# Antibody designs against a Flavobacteriales YolD-like protein

An arginine stands out at this site, projecting from a loop between a helix and a strand, with a histidine on one side and a lysine on the other. The target is a YolD-like family protein from Flavobacteriales, and the binder is an antibody Fv. All structures and binding effects described here are computed predictions, and none is measured.

Target sequence: MKTTTLAGTPTLIQKEDIPNLRFPKEPLQRSKDEQSILRKTLRDSMVLGNIHHRKIRIVFQDEEGIKEVRTTIWAADDRFIVLKKGVSIPVDRVVEITF

Starting design: VH: EVQLVQSGAEVKKPGSSVKVSCKASGYTFTDSIIHWVRQAPGQGLEWIGEIIVEDDEIKYNQKFKDRATLTVDKSTSTAYMELSSLRSEDTAVYYCAREPNLIEYLGLDVWGQGTLVTVSS VL: DIQMTQSPSSVSASVGDRVTITCKASQSIRNFLAWYQQKPGKSPKLLIYKTGNLQSGVPSRFSDSGSGTDFTLTISSLQPEDFATYFCQQIFFLPYTFGGGTKVEIK

The predicted pose of the binder on its target:
């Protein structure tokens, strides 16, 4: 489920470009329900990515704006999502994950 | 325009092999998964296998694993399916089809025109 | 292998009729189901992907519903161009099996 309507179109980037991004320390605002949905979505995304090996669309916000990457999720914990090739995104900067 | 264009019809004898080509155009070939599906005359659809073009990762229907070989040539944006040890029951139209490599859009959204392979003695 | 049981195998209908086709999976495939239309001598055409997602360019009279094992495709008001064979496909467990098809014929 998408949690919000996106403002403008996310900028599509390659996962190899993620290490060059800057992320504000401030988390994106989420309700308890939105946080619970995100946690479940991350678990499902890891399972589906590992079974089907298909890319998953991840929308996130760095200091410049809203960006999108399409890749597989290797692992996730409460703080970071680890993507294919070992790059990571802070969980608290994730806007949306769709599958 | 996104297209998959397949090689022409083939007539083969039992025990031989066939290799069907599928040339992609109008999109970035490595962003896709190419599936192979066949349809015997008057029958339903049967999934043979898939190849994730970016990774060369292949999954087969176990029914075909010992006889089918899926490959891609990234330089020509062309996928291939080879089926060996042909039998009369392999007579079918063989399709290639594209899936975008993104689980959000899971489905075969572009199909080739089909290649009739006839196996007869 | 997941068996996809499609019913009915054929239906005779008139232009304007509401047509419903069912597809049952032998075990849960969540919402990982696609619907295709095939006209004689032509390749299949994707109608709906991942249950609930209408493919671009497909008329809104086509819709589907379901999750788990039971799925339906509905044509709300049948048009002359809709006489075709319809297939479901599950894309959750290998091999990605198709239903046996439903032929929609003119009455």
């Amino acid at each position: 489920m998408k949690t919000t309507t996106l403002a403008g179109t996310p900028t599509l980037i390659q996962k190899e470009d993620i290490p060059n991004l800057r992320f504000p320390k401030e988390p994106l605002q989420r309700s308890k329900d939105e946080q619970s949905i995100l946690r479940k979505t991350l678990r499902d995304s890891m399972v589906l990515g590992n079974i089907h090996h298909r890319k998953i669309r991840i929308v996130f916000q760095d200091e410049e704006g809203i960006k999108e990457v399409r890749t597989t999720i290797w692992a996730a914990d409460d703080r970071f999502i680890v993507l294919k090739k070992g790059v990571s995104i802070p969980v608290d900067r994730v806007v949306e994950i769709t599958f | 325009e996104v297209q998959l264009v397949q090689s022409g019809a083939e007539v083969k004898k039992p025990g031989s092999s066939v290799k069907v080509s599928c040339k992609a155009s109008g999109y970035t070939f490595t962003d896709s998964i190419i599936h192979w599906v066949r349809q015997a005359p008057g029958q339903g659809l049967e999934w043979i296998g898939e190849i994730i073009v970016e990774d060369d990762e292949i999954k087969y229907n176990q029914k075909f694993k010992d006889r089918a070989t899926l490959t891609v040539d990234k330089s020509t944006s062309t996928a291939y399916m080879e089926l060996s040890s042909l039998r009369s029951e392999d007579t079918a139209v063989y399709y290639c089809a594209r899936e975008p490599n993104l689980i959000e859009y899971l489905g075969l959204d572009v199909w080739g025109q089909g290649t009739l392979v006839t196996v007869s003695s | 292998d997941i068996q996809m049981t499609q019913s009915p195998s054929s239906v005779s209908a008139s232009v304007g009729d509401r047509v419903t086709i069912t597809c049952k999976a032998s075990q849960s495939i969540r919402n990982f189901l696609a619907w295709y239309q095939q006209k004689p001598g032509k390749s299949p055409k994707l109608l709906i992907y991942k249950t609930g997602n209408l493919q671009s360019g497909v008329p809104s009279r086509f819709s589907d519903s379901g999750s788990g094992t039971d799925f339906t495709l509905t044509i709300s008001s049948l048009q002359p161009e809709d006489f075709a064979t319809y297939f479901c496909q599950q894309i959750f467990f290998l091999p990605y099996t198709f239903g046996g098809g439903t032929k929609v014929e003119i009455k």

Numbering runs sequentially along each chain and follows no antibody scheme. In the starting model, that arginine, target R54, forms salt bridges with heavy-chain E50 and E99. CDR-H3 lies against target K55 and the strand that follows it, while the light chain meets the target helix at L48 and H52. Each design is built on the best one so far, called the incumbent, and compared with it.

## CDR-H1 and the light-chain face

Heavy-chain I33V shortens a CDR-H1 side chain that rests against target R54. With this substitution, the design likely ranks alongside the incumbent as a binder, and the starting design stays. Valine still reaches R54, so the extra methyl group of isoleucine appears to add little.

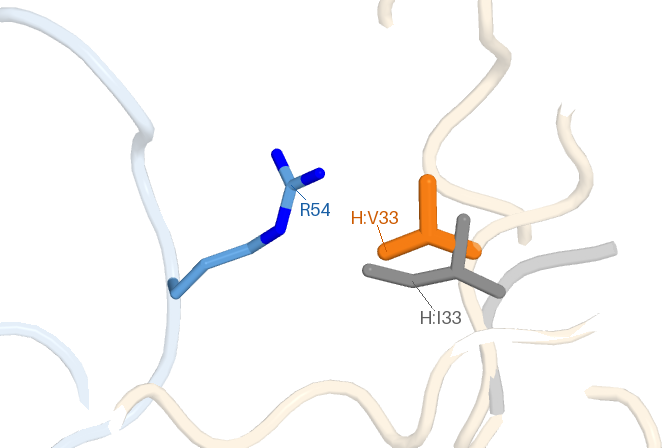
Heavy-chain I33V beside target R54, with the old side chain in gray, the new one in orange and the target in blue. The close-ups each come from a single predicted structure, whose polar contacts are dashed; only those that persist from model to model count as bonds in the text.

The next design combines heavy-chain I33V + light-chain F32V + light-chain I91S. Beforehand, I33 touches target R54, F32 lies against target L48, and the backbone of I91 hydrogen-bonds to target H52. Against the incumbent, the combination is predicted to give a better binder, and all three substitutions carry forward.

Each new residue keeps its predecessor's contact, and heavy-chain L106 now reaches target H52. The heavy chain loses the D55 salt bridge to target K84 and the L102 contact with target I56, and light-chain K50 loses its hydrogen bond to the backbone of target F99. Smaller side chains may let the helix settle differently between the chains. Since I33V alone is neutral, the light-chain pair probably matters, but neither member can be credited separately.

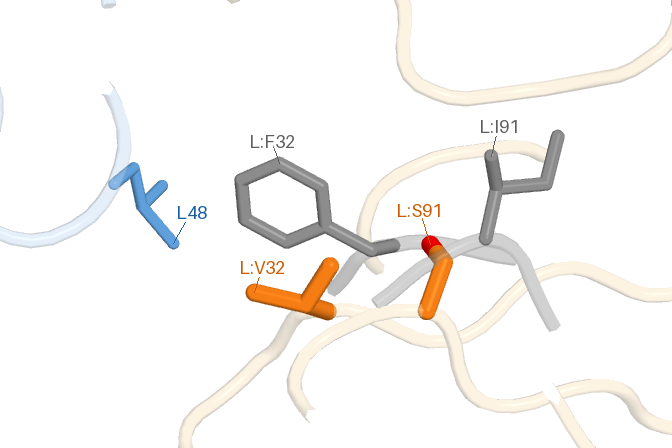
Light-chain F32V + I91S, shown with target L48.

Light-chain Y49E replaces a framework tyrosine that has no lasting contact with the target. This design is predicted to associate far less readily than the incumbent and is dropped. It yields no reliable bound structure, so contacts cannot explain the result. A tyrosine here commonly supports the neighboring loops, and a charged side chain may remove that support.

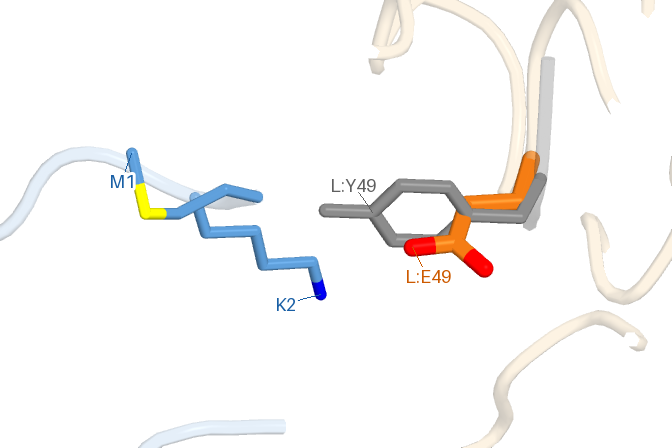
Light-chain Y49E laid onto the incumbent's pose, with target M1 and K2.

## CDR-H3 and CDR-L3 around the helix

Heavy-chain I103T changes a residue that nestles among target L48, H52, R54 and I56 and makes a backbone-to-backbone hydrogen bond with target K55. The design is expected to fall short of the incumbent in binding, so isoleucine stays.

Threonine keeps the backbone bond and touches target F99, whose backbone again bonds to light-chain K50. However, both position 103 and heavy-chain L106 lose target H52, and light-chain V32 loses target L48. A smaller, polar side chain probably fills this largely hydrophobic hollow poorly and loosens the fit along the helix.

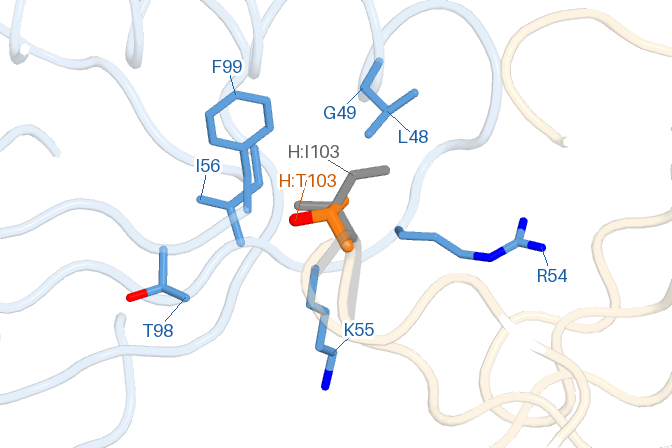
Heavy-chain I103T among target L48, G49, R54, K55, I56, T98 and F99.

Light-chain F93D puts an acid in place of a CDR-L3 phenylalanine that makes no consistent target contact. With it in place, the target is predicted to be engaged better than by the incumbent, and the substitution is kept.

The aspartate only grazes target I51. Nearby, light-chain R30 gains contact with target V47, and the backbone of light-chain F92 bonds to target H52, as it does in the starting model. The benefit therefore looks indirect, perhaps arising from how the light-chain loops sit against the helix.

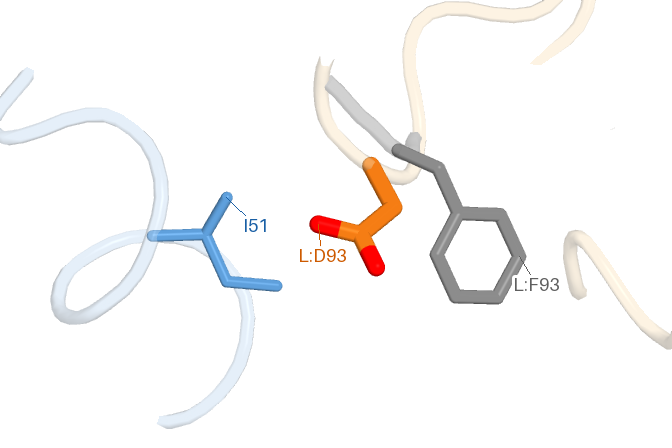
Light-chain F93D beside target I51.

Heavy-chain E104D shortens an acidic side chain that lies against target T98 and F99. The design likely ranks below the incumbent as a binder and is set aside. Aspartate retains those contacts and adds a salt bridge to target R57, while light-chain R30 loses target V47. The shorter side chain may shift the pose as it pairs with R57, and an exposed salt bridge need not repay that cost.

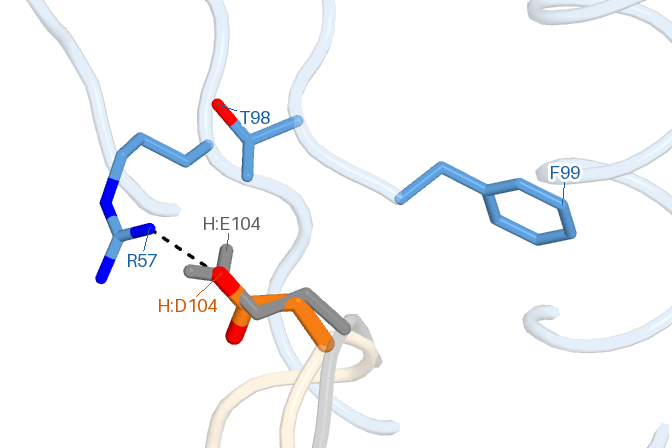
Heavy-chain E104D with target R57, T98 and F99.

Light-chain S91G removes the side chain from a residue that hydrogen-bonds to target H52 through its backbone. Against the incumbent, this is predicted to leave binding about unchanged, and serine stays. Glycine makes the same bond, which suggests that the serine hydroxyl contributes little.

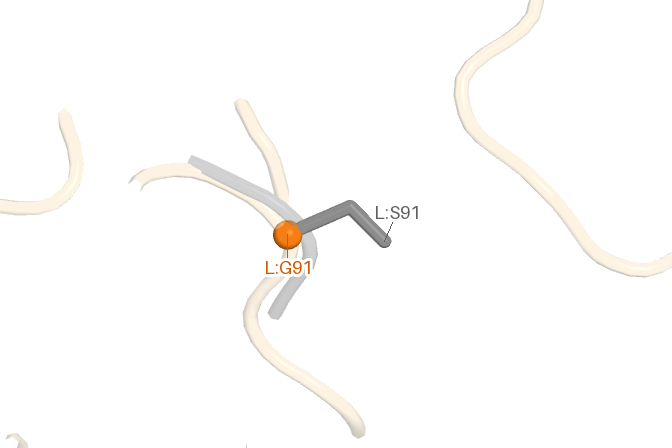
Light-chain S91G, with no target residue close enough to be drawn.

## The CDR-H2 and CDR-L1 edges

Heavy-chain K59E reverses the charge of a lysine that touches target H52, hydrogen-bonds to its backbone and sits near the like charge of target R54. The design is predicted to associate far less readily than the incumbent, and lysine is retained.

No dependable pose emerges, so any explanation is tentative. Glutamate might seem a natural partner for R54, but the binder already presents heavy-chain E50, E57 and E99 to this loop. Another acid may create repulsion within that group, and it cannot donate the hydrogen bond that lysine does.

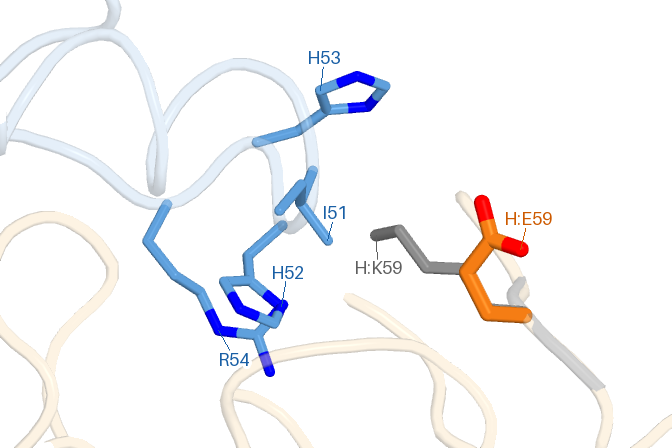
Heavy-chain K59E laid onto the incumbent's pose, with target I51, H52, H53 and R54.

Light-chain R30M replaces an arginine that forms a salt bridge with target D44 and touches target V47. The design is expected to roughly equal the incumbent in binding, and arginine stays. Methionine instead lies against target D44 and F99. Its packing may offset the lost charge pair, implying some freedom at this edge.

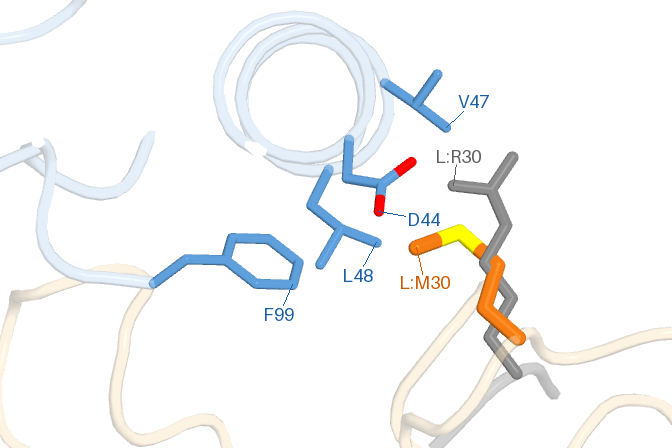
Light-chain R30M with target D44, V47, L48 and F99.

## The hydrophobic hollow and the R54 pocket

Heavy-chain I103L moves the branch point of the side chain that sits among target L48, H52, R54 and I56. With leucine in place, the target is predicted to be engaged about as well as by the incumbent, which keeps its isoleucine.

Leucine preserves those contacts and the backbone bond to target K55, and also reaches target S45, G49 and F99. Taken with the threonine result, this suggests that the hollow needs hydrophobic bulk of about this size and tolerates either shape. Touching more residues does not in itself improve the prediction.

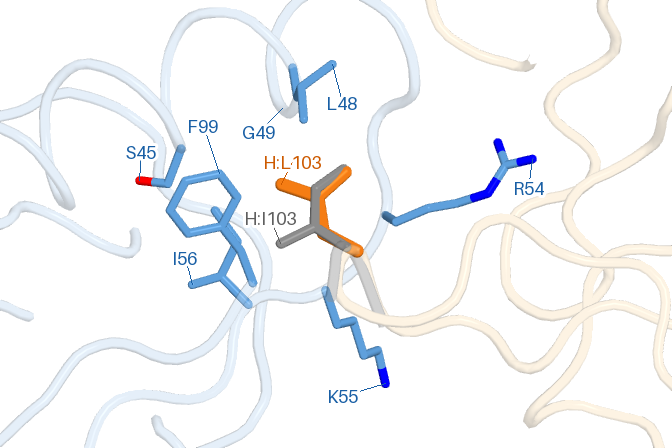
Heavy-chain I103L among target S45, L48, G49, R54, K55, I56 and F99.

Another design combines heavy-chain E99Q + light-chain N53G + light-chain S91L. In the incumbent, E99 lies against target R54 and forms a salt bridge with it, N53 has no persistent target contact, and the S91 backbone bonds to target H52. The design likely ranks far below the incumbent as a binder, and none of its substitutions is kept.

Q99 offers R54 a hydrogen bond in place of the salt bridge, G53 stays out of contact, and L91 keeps the backbone bond. Target H52 loses its packing against heavy-chain K59 and its bond to light-chain F92, while light-chain K50 regains the backbone of target F99. Lost charge pairing and renewed bulk at position 91 are both plausible causes, as is a more flexible CDR-L2, but their effects cannot be separated.

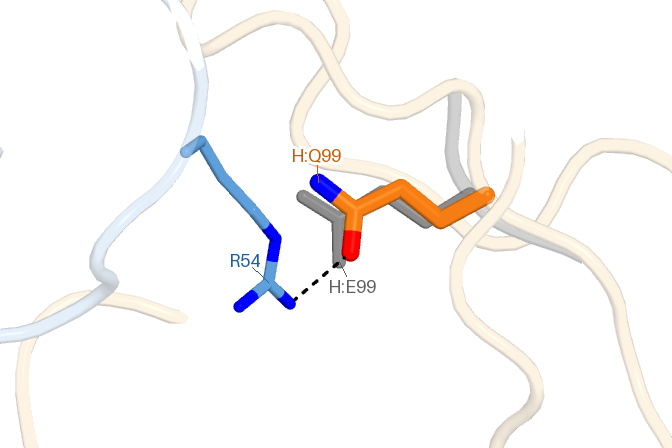
Heavy-chain E99Q beside target R54.

Heavy-chain V33Y puts an aromatic ring where valine touches target R54. This design is predicted to associate far less readily than the incumbent and is discarded. Its bound arrangement cannot be placed with confidence. Because valine and isoleucine perform alike here, a reasonable inference is that tyrosine is too large and crowds R54 away from its acidic partners.

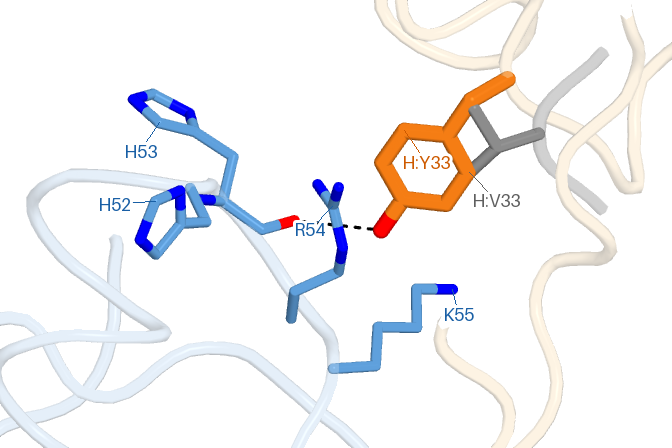
Heavy-chain V33Y laid onto the incumbent's pose, with target H52, H53, R54 and K55.

## The loops surrounding target L48 and H52

Light-chain K50Y replaces a CDR-L2 lysine that only brushes target L48 and F99 in the incumbent. The design is expected to fall short of the incumbent in binding, so lysine stays. Tyrosine settles against L48 and light-chain L94 gains contact with target H52, but light-chain Y96 loses its hydrogen bond to that histidine. The ring may nudge the helix, trading a well-placed polar bond for less useful packing.

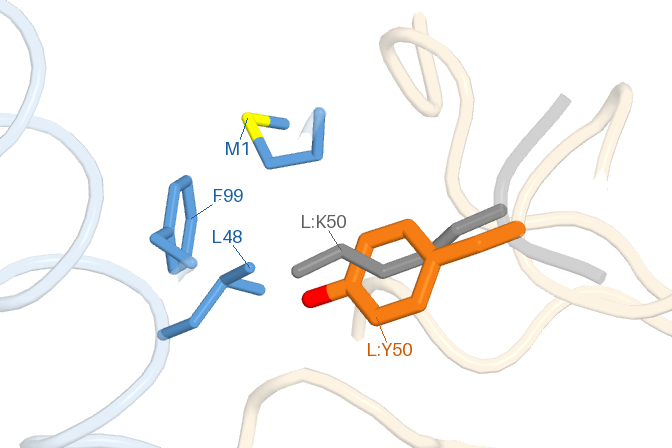
Light-chain K50Y with target M1, L48 and F99.

Light-chain L94Y replaces a CDR-L3 leucine that only skims target I51. With tyrosine in place, the target is predicted to be engaged better than by the incumbent, and this design takes over.

The tyrosine lies against target I51 and H52 and hydrogen-bonds to H52 and R54. Heavy-chain K59 gives up its contacts with H52 and no longer sits close to the positive charge of R54. Tyrosine probably suits this spot because its ring covers the end of the helix while its hydroxyl can reach polar partners. Relief of the charge repulsion may also help.

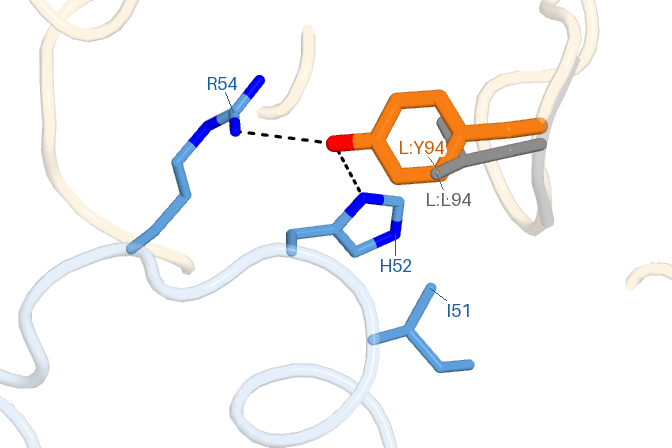
Light-chain L94Y with target I51, H52 and R54.

Heavy-chain K59L + E104R + L106E alters the charge at each of three positions. In the incumbent, K59 makes only glancing contact with target I51 and H53, E104 lies against target T98 and F99, and L106 touches target H52. The design likely ranks far below the incumbent as a binder and is not carried forward.

There is no trustworthy pose from which to read new contacts. R104 may be repelled by target R57, and E106 may bury a charge where leucine provides packing. The loss cannot be assigned to any single substitution.

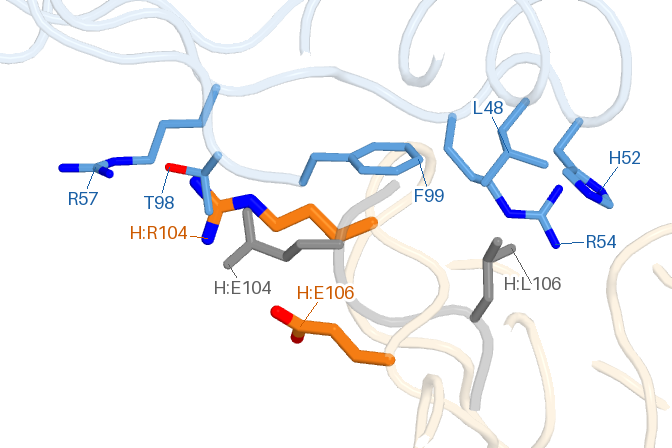
Heavy-chain E104R + L106E laid onto the incumbent's pose, with target L48, H52, R54, R57, T98 and F99.

## The interface as a whole

The best design overall carries heavy-chain I33V and light-chain F32V + I91S + F93D + L94Y. It is predicted to bind far better than the starting design, and its interface is modelled with confidence.

Final design: VH: EVQLVQSGAEVKKPGSSVKVSCKASGYTFTDSVIHWVRQAPGQGLEWIGEIIVEDDEIKYNQKFKDRATLTVDKSTSTAYMELSSLRSEDTAVYYCAREPNLIEYLGLDVWGQGTLVTVSS VL: DIQMTQSPSSVSASVGDRVTITCKASQSIRNVLAWYQQKPGKSPKLLIYKTGNLQSGVPSRFSDSGSGTDFTLTISSLQPEDFATYFCQQSFDYPYTFGGGTKVEIK

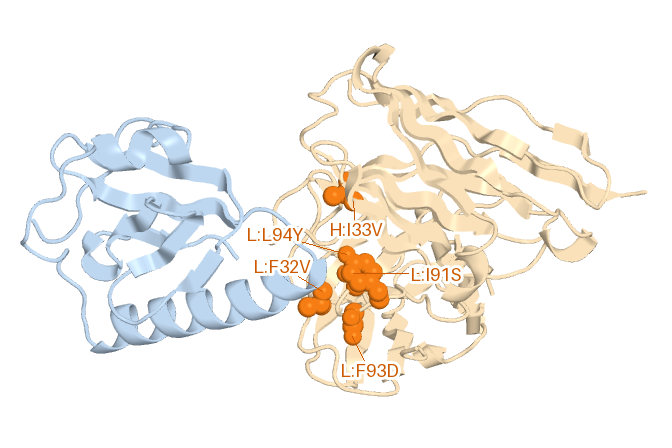
The whole final complex, with the target in pale blue, the binder in pale orange and the side chains that differ from the start as orange spheres.

The predictions favor a binder that holds target R54 between the acids of heavy-chain E50 and E99, with a compact aliphatic residue, valine or isoleucine, at heavy-chain 33. Along the same target loop, heavy-chain E54 pairs with K55 and heavy-chain E57 hydrogen-bonds to H53. Heavy-chain 103 does best as isoleucine or leucine, filling the hollow by target L48 and I56 while its backbone bonds to K55.

Around target H52, the favored arrangement has tyrosines at light-chain 94 and 96, leucine at heavy-chain 106, and backbone hydrogen bonds from light-chain 91 and 92. Serine or glycine serves at light-chain 91 alongside valine at light-chain 32, and aspartate is preferred to phenylalanine at light-chain 93. Light-chain 30 accepts either arginine or methionine.

The predictions argue against tyrosine at heavy-chain 33 or light-chain 50, threonine at heavy-chain 103, aspartate at heavy-chain 104, and glutamate at heavy-chain 59 or light-chain 49. Changing the charge at heavy-chain 99, 104 or 106 also looks risky, though that evidence comes only from combined substitutions. Although the site is rich in basic residues, the predictions favor a close fit around target H52 and R54 over simply adding negative charge.